User: Which surface does this antibody Fv cover on its target, the phosphocarrier protein HPr from an Actinomycetota bacterium?

Target: MIRKEVTIRVAEGLHARPAAEFVRLCAESGVEVLVRKSDGKSASGSSILGVLTLGLRKGDVVVIEAPDSAEALVDALVSLIG

Starting Fv: VH: EVQLQESGPSLVKPSQTLSLTCSVTGDSITFSFWSWIRKFPGNKLEYMGYILLGEYTYYHPSLKSRISITRDTSKNQYYLQLNSVTTEDTATYYCARGMPIYWGQGTSVTVSS VL: DIVLTQSPATLSVTPGDSVSLSCRASQSVRKYLHWYQQKSHESPRLLIKYASQSLSGIPSRFSGSGSGTDFTLSINSVETEDFGMYFCQQLGSSPQTFGGGTKLEIK

Folding the sequences together gives this model.
């Protein structure tokens, strides 16, 4: 498993277009990506409802978790929202 | 419906560079995973690598020194370059979308003098 | 590297038979195991994703099961269009790998 911490820097947070792009990329990855808040709540990166429900705003810190085969995906996701 | 079509030479000489193009219709290559996979004689499959948004790439460790995958989003195309080929690179080459994989049509490449 | 061992290498059956194809991983790949079919002179096509998830446009006679290291593709009542090669693929660890394939052929 690979884990990378990212502070959300996109102005919208993980909502609207950034959330949709994040979710699409995870859904097309063939692996399960988890988004974990500092408070322990988590959601599947491929679930738009799950991601939106986390309520992630600019400045929030999350951990993105995925299998080792997905390192390039995790780097792309960090770049998309950080 | 998304369609992927490989194009390029069917015959390449040893020590040269193999260059292939994947032309994609029905979806934008800006998002998703865009990969190259090859099938050797004898039905052995090898996942060569992919490119995704932000120009992030993954390459099979055995190919890292000679492979390059690039894209041109304005043409909706992505490319394989494989340097210093030998007869062991003779295979059918597929471009592919996503993981799990949706395969292109395939193009046969022979490396021979 | 994770080795995927498919067995049997060749499976000879009569249309109407039900069959099971095995894929075994040298280490756990959890559920990140996918199945592909390749008929003669065609590109591979995805049959089952995440070990057991069905896909639109794939006949319901195809089903998958397993997790971890032992996986099975089942074909209930083989039809003549089902003959060809079947490959498993793992995405649980880098590098991604494929099995050697099982050839399904007419008896």
């Amino acid at each position: 498993m690979i884990r990378k911490e990212v502070t959300i820097r996109v102005a919208e947070g993980l909502h609207a277009r950034p959330a949709a792009e994040f979710v699409r990329l995870c859904a097309e990855s063939g692996v399960e990506v988890l988004v974990r808040k500092s408070d322990g709540k988590s959601a599947s990166g491929s679930s738009i409802l799950g991601v939106l429900t986390l309520g992630l705003r600019k400045g929030d810190v999350v951990v993105i978790e995925a299998p080792d085969s997905a390192e390039a995906l995790v780097d792309a996701l960090v770049s998309l929202i950080g | 419906e998304v369609q992927l079509q490989e194009s390029g030479p069917s015959l390449v000489k040893p020590s040269q560079t193999l260059s292939l193009t994947c032309s994609v219709t029905g979806d934008s290559i800006t998002f998703s995973f865009w990969s190259w996979i090859r099938k050797f004689p004898g039905n052995k499959l090898e996942y060569m690598g992919y490119i995704l948004l932000g120009e992030y790439t993954y390459y099979h460790p055995s190919l890292k020194s000679r492979i390059s995958i690039t894209r041109d989003t304005s043409k909706n195309q992505y490319y394989l370059q494989l340097n210093s080929v030998t007869t062991e690179d003779t295979a059918t080459y597929y471009c592919a979308r996503g993981m799990p994989i949706y395969w292109g049509q395939g193009t046969s490449v022979t490396v021979s003098s | 590297d994770i080795v995927l061992t498919q067995s049997p290498a060749t499976l000879s059956v009569t249309p109407g038979d039900s069959v099971s194809l095995s894929c075994r991983a040298s280490q756990s790949v959890r559920k990140y195991l996918h199945w592909y079919q390749q008929k003669s002179h065609e590109s591979p096509r995805l049959l089952i994703k995440y070990a057991s998830q069905s896909l639109s446009g794939i006949p319901s006679r195809f089903s998958g099961s397993g997790s971890g290291t032992d996986f099975t593709l089942s074909i209930n009542s083989v039809e003549t269009e089902d003959f060809g090669m079947y490959f498993c693929q793992q995405l649980g660890s880098s590098p991604q790998t494929f099995g050697g394939g099982t050839k399904l052929e007419i008896k």

Advisor: It covers two helical stretches, around E21 to S29 and A72 to S79, and the neighbouring loops at G30 to E32 and P67 to S69. The heavy chain mainly takes the helices, the light chain the loops. All structures and binding outcomes here are computed, not measured. H: and L: mark heavy and light residues, numbered sequentially along each chain; unprefixed residues are the target's.

User: H:F33 rests against E28, S29 and L73, and H:Y56 against D75, A76 and S79. What do H:F33Y and H:Y56S do?

Advisor: Predicted affinity is lower. H:Y33 keeps the same partners, but H:S56 trades its packing for a hydrogen bond to the A72 backbone, and the L:K31 salt bridge to E32 goes. Removing a ring from the helix may be the cost.

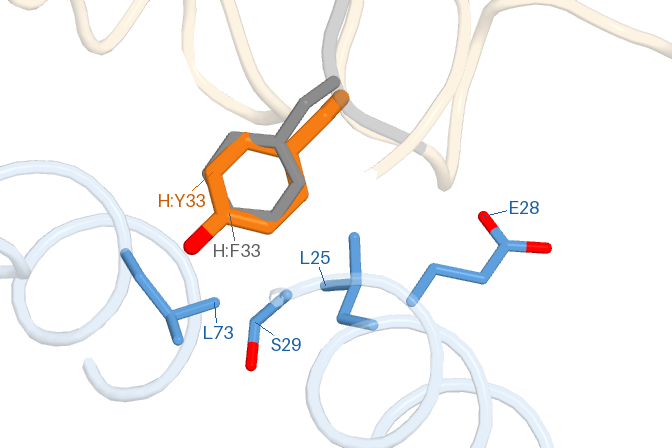
H:F33Y beside L25, E28, S29 and L73, with the old side chain gray, the new one orange and target residues blue. Only one of the repeated predictions is pictured each time, with dashes for its possible hydrogen bonds; the discussion ignores those that don't recur across predictions.

User: What about H:Y50D with L:R30L? The tyrosine lies on A72, while the arginine grazes M1 and E32.

Advisor: The pair is predicted to diminish binding greatly, and no reliable pose emerges. One possibility is that a charged aspartate suits the nonpolar A72 poorly.

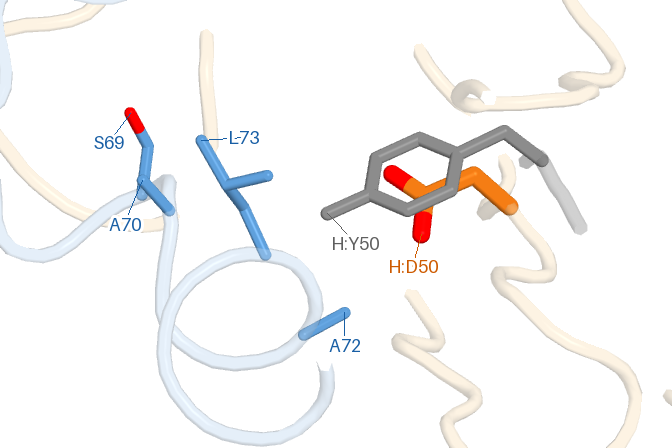
H:Y50D with S69, A70, A72 and L73.

User: L:Y32 contacts V31, E32 and P67 and hydrogen-bonds to the E32 backbone; L:S94 meets S69. How do L:Y32K and L:S94D fare?

Advisor: This variant has lower predicted affinity. The lysine only brushes G30, the aspartate only brushes S69, and H:M99 loses its backbone bond to G30. A flexible lysine probably replaces the ring's broad face badly.

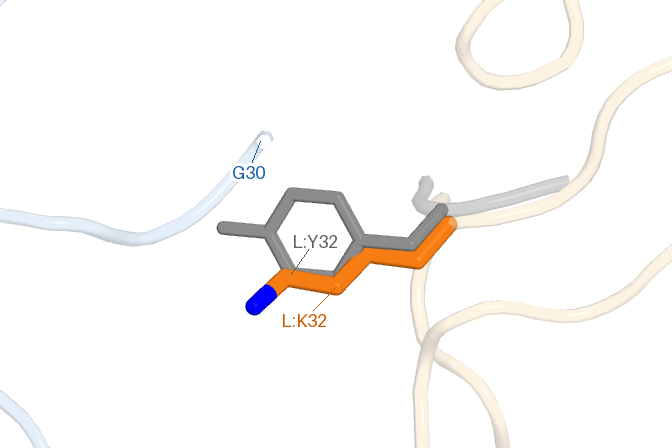
L:Y32K near G30, with the old binder overlaid on the new pose.

User: Suppose H:F33Y, over E28, S29 and L73, comes with L:Y32F, over V31, E32 and P67?

Advisor: Predicted affinity is far lower, with no trustworthy pose. Phenylalanine lacks the hydroxyl that could bond to the E32 backbone, while H:Y33 adds one near nonpolar L73. Either might be responsible.

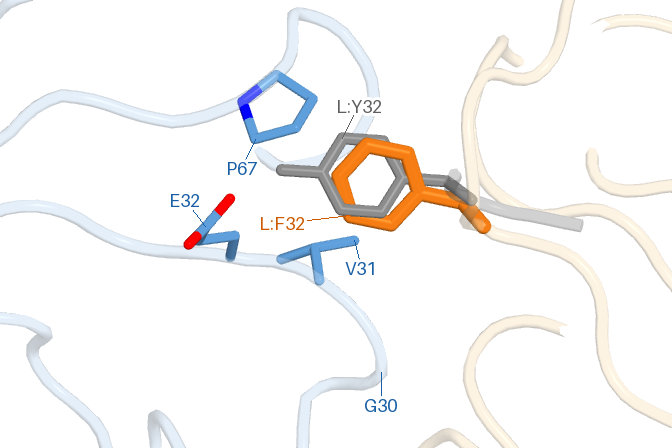
L:Y32F with G30, V31, E32 and P67.

User: And H:Y56F with L:G92S? The tyrosine covers D75, A76 and S79; the glycine skims P67, D68 and S69.

Advisor: Predicted binding is about unchanged, so the parent stays. H:F56 keeps the same packing, suggesting the hydroxyl there is dispensable. L:S92 bonds to S69 through its backbone, while L:S94 slips off that residue.

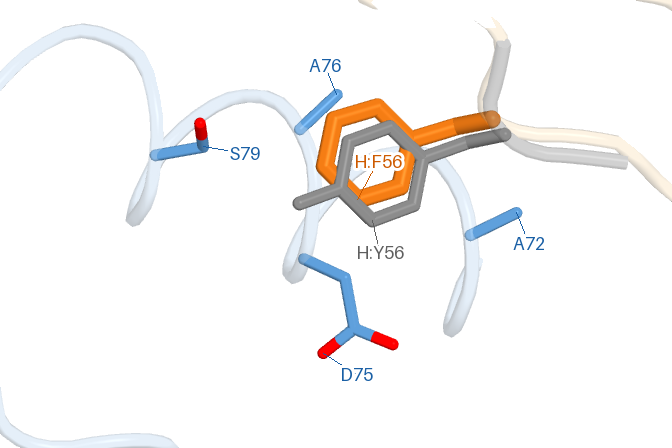
H:Y56F beside A72, D75, A76 and S79.

User: H:S28 hardly reaches R24, and L:Y50 lies on G30 and V31, bonding to the V31 backbone. What follows from H:S28V and L:Y50W?

Advisor: Predicted affinity stays roughly level, and neither change is kept. H:V28 has no lasting contact. L:W50 spans G30 to E32 and bonds to the G30 backbone, so another aromatic hydrogen-bond donor seems acceptable.

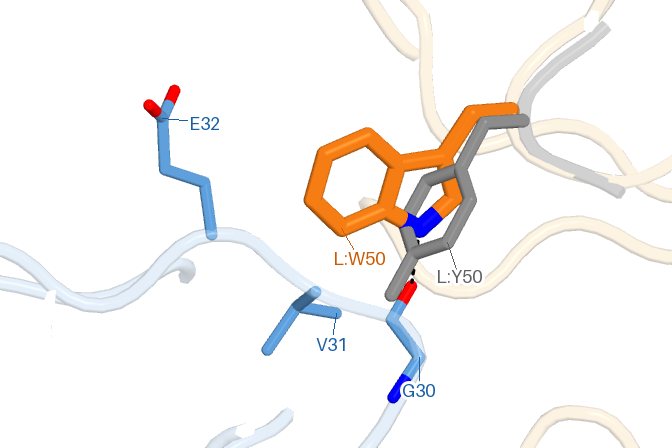
L:Y50W against G30, V31 and E32.

User: What if H:Y50W, at the A72 contact, accompanies L:Y32K, which replaces the ring on V31, E32 and P67?

Advisor: Together they are predicted to diminish binding. The tryptophan still meets A72 and the lysine bonds to the G30 backbone, but H:M99 loses its backbone bonds to E28 and G30, and H:F33 leaves L73. The new bond apparently cannot compensate.

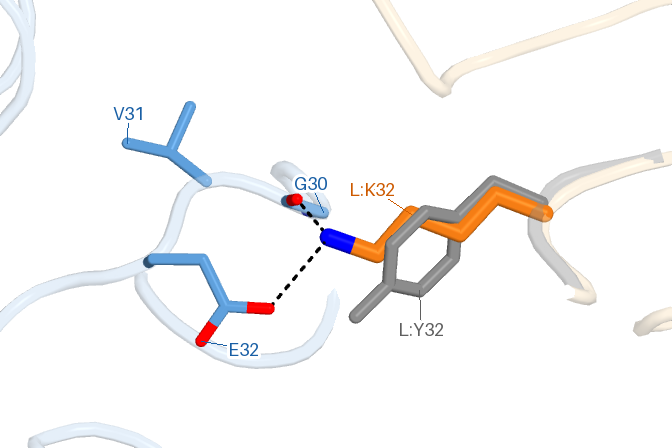
L:Y32K with G30, V31 and E32, the old binder superimposed on the new pose.

User: How about H:Y50M, again at A72, with L:S93A, where serine lightly touches S69?

Advisor: Predicted affinity falls below the parent's. Methionine scarcely reaches A72 and H:Y56 loses D75, while the alanine remains marginal. In this pose a ring may fill the space over A72 better.

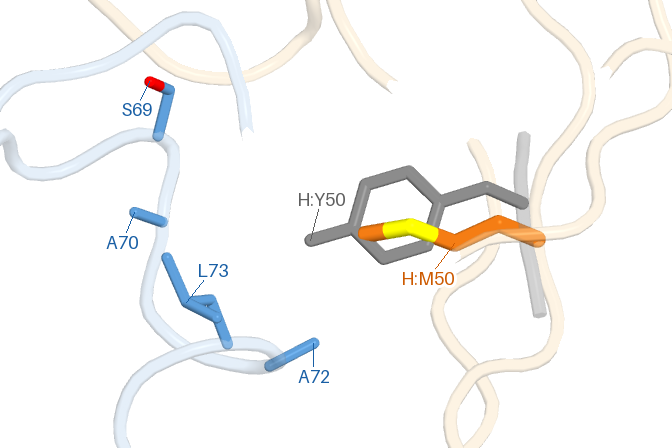
H:Y50M near S69, A70, A72 and L73.

User: H:F31 leans on E21 and R24, and L:G92 skims P67 to S69. What happens with H:F31L and L:G92E?

Advisor: Predicted affinity is higher, and this variant becomes the parent. H:L31 keeps only E21, and L:E92 makes little contact. Elsewhere H:F33 gains L25, H:L53 gains A76 and H:I101 gains E28, though H:M99 loses its G30 bond. Closer seating on the helices may explain the gain, but neither change can be credited alone.

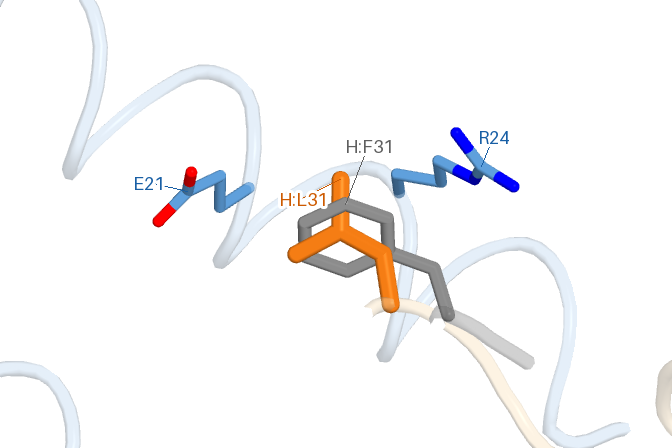
H:F31L beside E21 and R24.

User: H:S32 hydrogen-bonds to E28, and L:S94 sits against S69. What do H:S32V and L:S94Q give?

Advisor: They are predicted to diminish binding sharply, leaving no dependable pose. Valine cannot supply serine's side-chain hydrogen bond, and glutamine might crowd the S69 loop, though both explanations are conjecture.

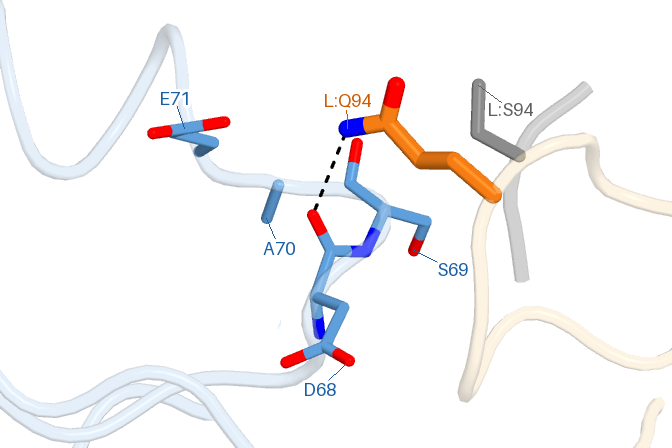
L:S94Q with D68, S69, A70 and E71.

User: In this parent H:L52 contacts L73 and A76, while L:R30 grazes M1 and P67. What about H:L52F and L:R30Y?

Advisor: These changes are predicted to boost binding, and both carry forward. H:F52 covers L25, A72 and L73, and L:Y30 settles on M1. H:L31 moves from E21 to E28, and H:S32 switches its bond to the E28 backbone. H:D27 loses its R24 salt bridge and approaches the like-charged E28, a cost that the added nonpolar packing plausibly outweighs.

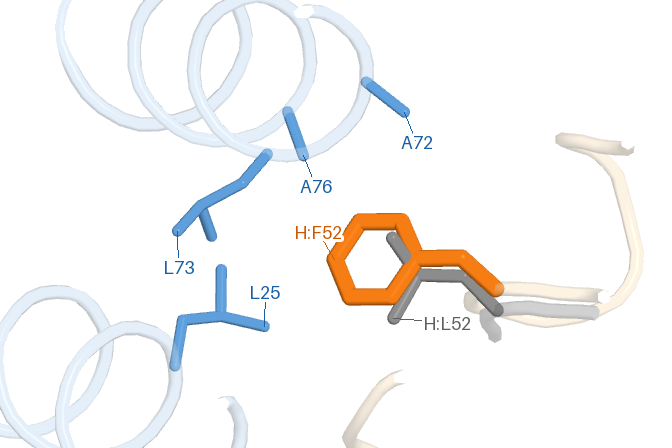
H:L52F among L25, A72, L73 and A76, with the old binder overlaid on the new pose.

User: H:W34 has no stable target contact; L:L91 touches P67 and bonds through its backbone to S69. How do H:W34R and L:L91S fare?

Advisor: Predicted affinity is higher, making this the new parent. H:R34 also stays off the target, and L:S91 keeps the S69 bond without the P67 packing. H:L31 gains L25, H:S32 trades its E28 bond for packing on S29, and H:F33 forms a backbone bond with S29, while H:Y50 eases off A72. The effect looks indirect, perhaps a resettling of the loops.

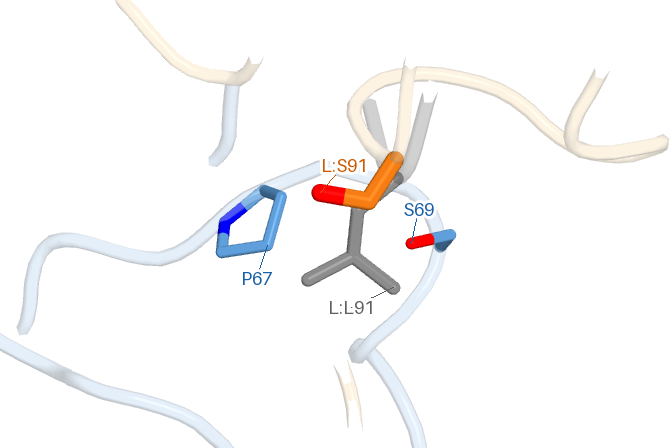
L:L91S beside P67 and S69.

User: What of H:S32G and H:F52L, given that serine rests on S29 and phenylalanine on L25, A72 and L73?

Advisor: The variant has much lower predicted affinity. Glycine only skims E28 and S29, and leucine misses L25. H:L31 also leaves L25, and the backbone bonds from H:F33 to S29 and H:M99 to G30 disappear. A looser loop and a smaller hydrophobic side chain may both contribute.

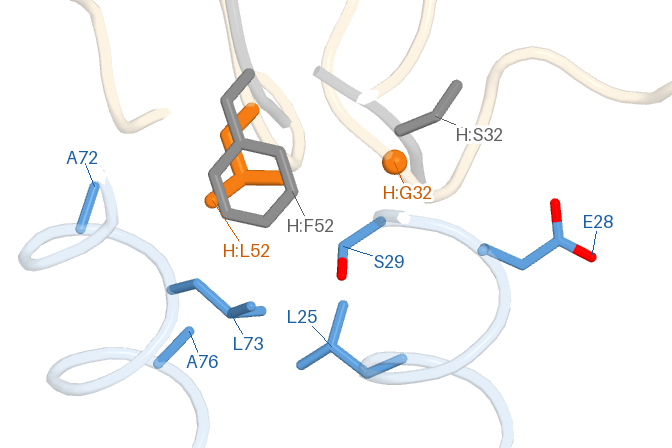
H:F52L and H:S32G with L25, E28, S29, A72, L73 and A76.

User: H:Y50 now just brushes S69 and A72, and L:Y32 lies on M1 and P67. What do H:Y50L and L:Y32V do?

Advisor: They are predicted to diminish binding. H:L50 has no persistent contact, L:V32 retains only P67, and H:F52 loses L25. The smaller side chains probably lack the reach of the rings.

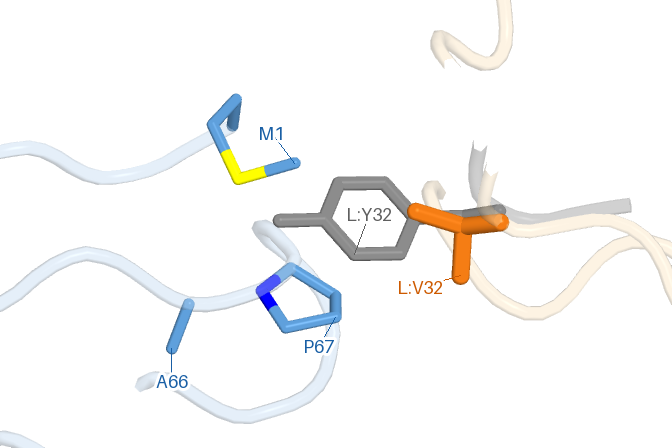
L:Y32V near M1, A66 and P67.

User: H:G98 lightly touches S29 and G30, and L:S91 has its backbone bond to S69. And with H:G98I and L:S91T?

Advisor: Predicted affinity is far lower. Threonine preserves the S69 bond, but isoleucine only grazes S29 to V31. H:F33 and H:M99 lose their backbone bonds to the target, and H:M99 leaves V31. Added bulk may hold the backbones apart.

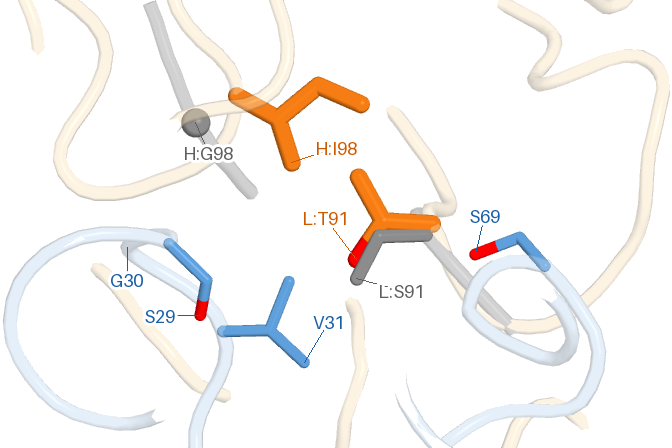
L:S91T and H:G98I with S29, G30, V31 and S69.

User: What about H:G98V, at that spot by S29 and G30, with L:K49S, at a framework lysine salt-bridged to E32?

Advisor: This pair is predicted to diminish binding severely. Valine adds no firm contact, the salt bridge goes, and H:M99 again loses its G30 bond. That repeated loss suggests a branched side chain fits poorly in place of H:G98, although neither variant isolates it.

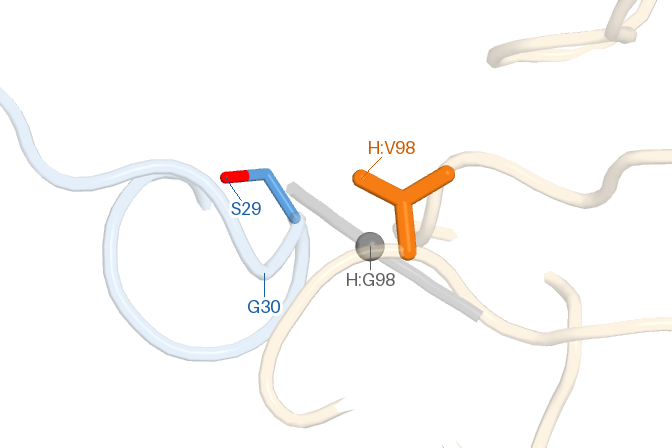
H:G98V beside S29 and G30.

User: Which design comes out best overall?

Advisor: The one carrying H:F31L, H:W34R, H:L52F, L:R30Y, L:L91S and L:G92E. Its predicted affinity is far higher than the starting design's, and its interface is modelled with confidence.

Final Fv: VH: EVQLQESGPSLVKPSQTLSLTCSVTGDSITLSFRSWIRKFPGNKLEYMGYIFLGEYTYYHPSLKSRISITRDTSKNQYYLQLNSVTTEDTATYYCARGMPIYWGQGTSVTVSS VL: DIVLTQSPATLSVTPGDSVSLSCRASQSVYKYLHWYQQKSHESPRLLIKYASQSLSGIPSRFSGSGSGTDFTLSINSVETEDFGMYFCQQSESSPQTFGGGTKLEIK

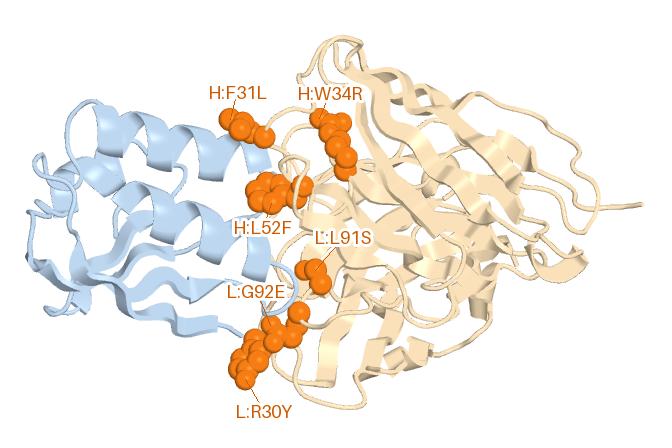
The whole final complex, with the target pale blue, the binder pale orange and side chains that differ from the start as orange spheres.

User: What does this target want from a binder?

Advisor: The predictions favor nonpolar cover on the helices: H:L31 on R24, L25 and E28, H:F33 reaching L73, H:F52 across L25, A72 and L73, and a ring such as H:Y56 on A72. They also favor backbone bonds from H:F33 to S29 and H:M99 to G30, with small H:S32 and H:G98 alongside.

On the light chain, they favor aromatic L:Y30 and L:Y32 around M1 and P67, with positive L:K49 and the aromatic donor L:Y50 at E32. L:S91 and L:E92 hold the S69 loop through their backbones, and L:E92 also bonds to M1, despite sitting near the negative D68.

They argue against branched residues at H:G98, valine or glycine at H:S32, a hydroxyl on H:F33, and removing the rings of L:Y32, H:Y50 or H:F52. Because the changes come in pairs, each single-position preference remains an inference.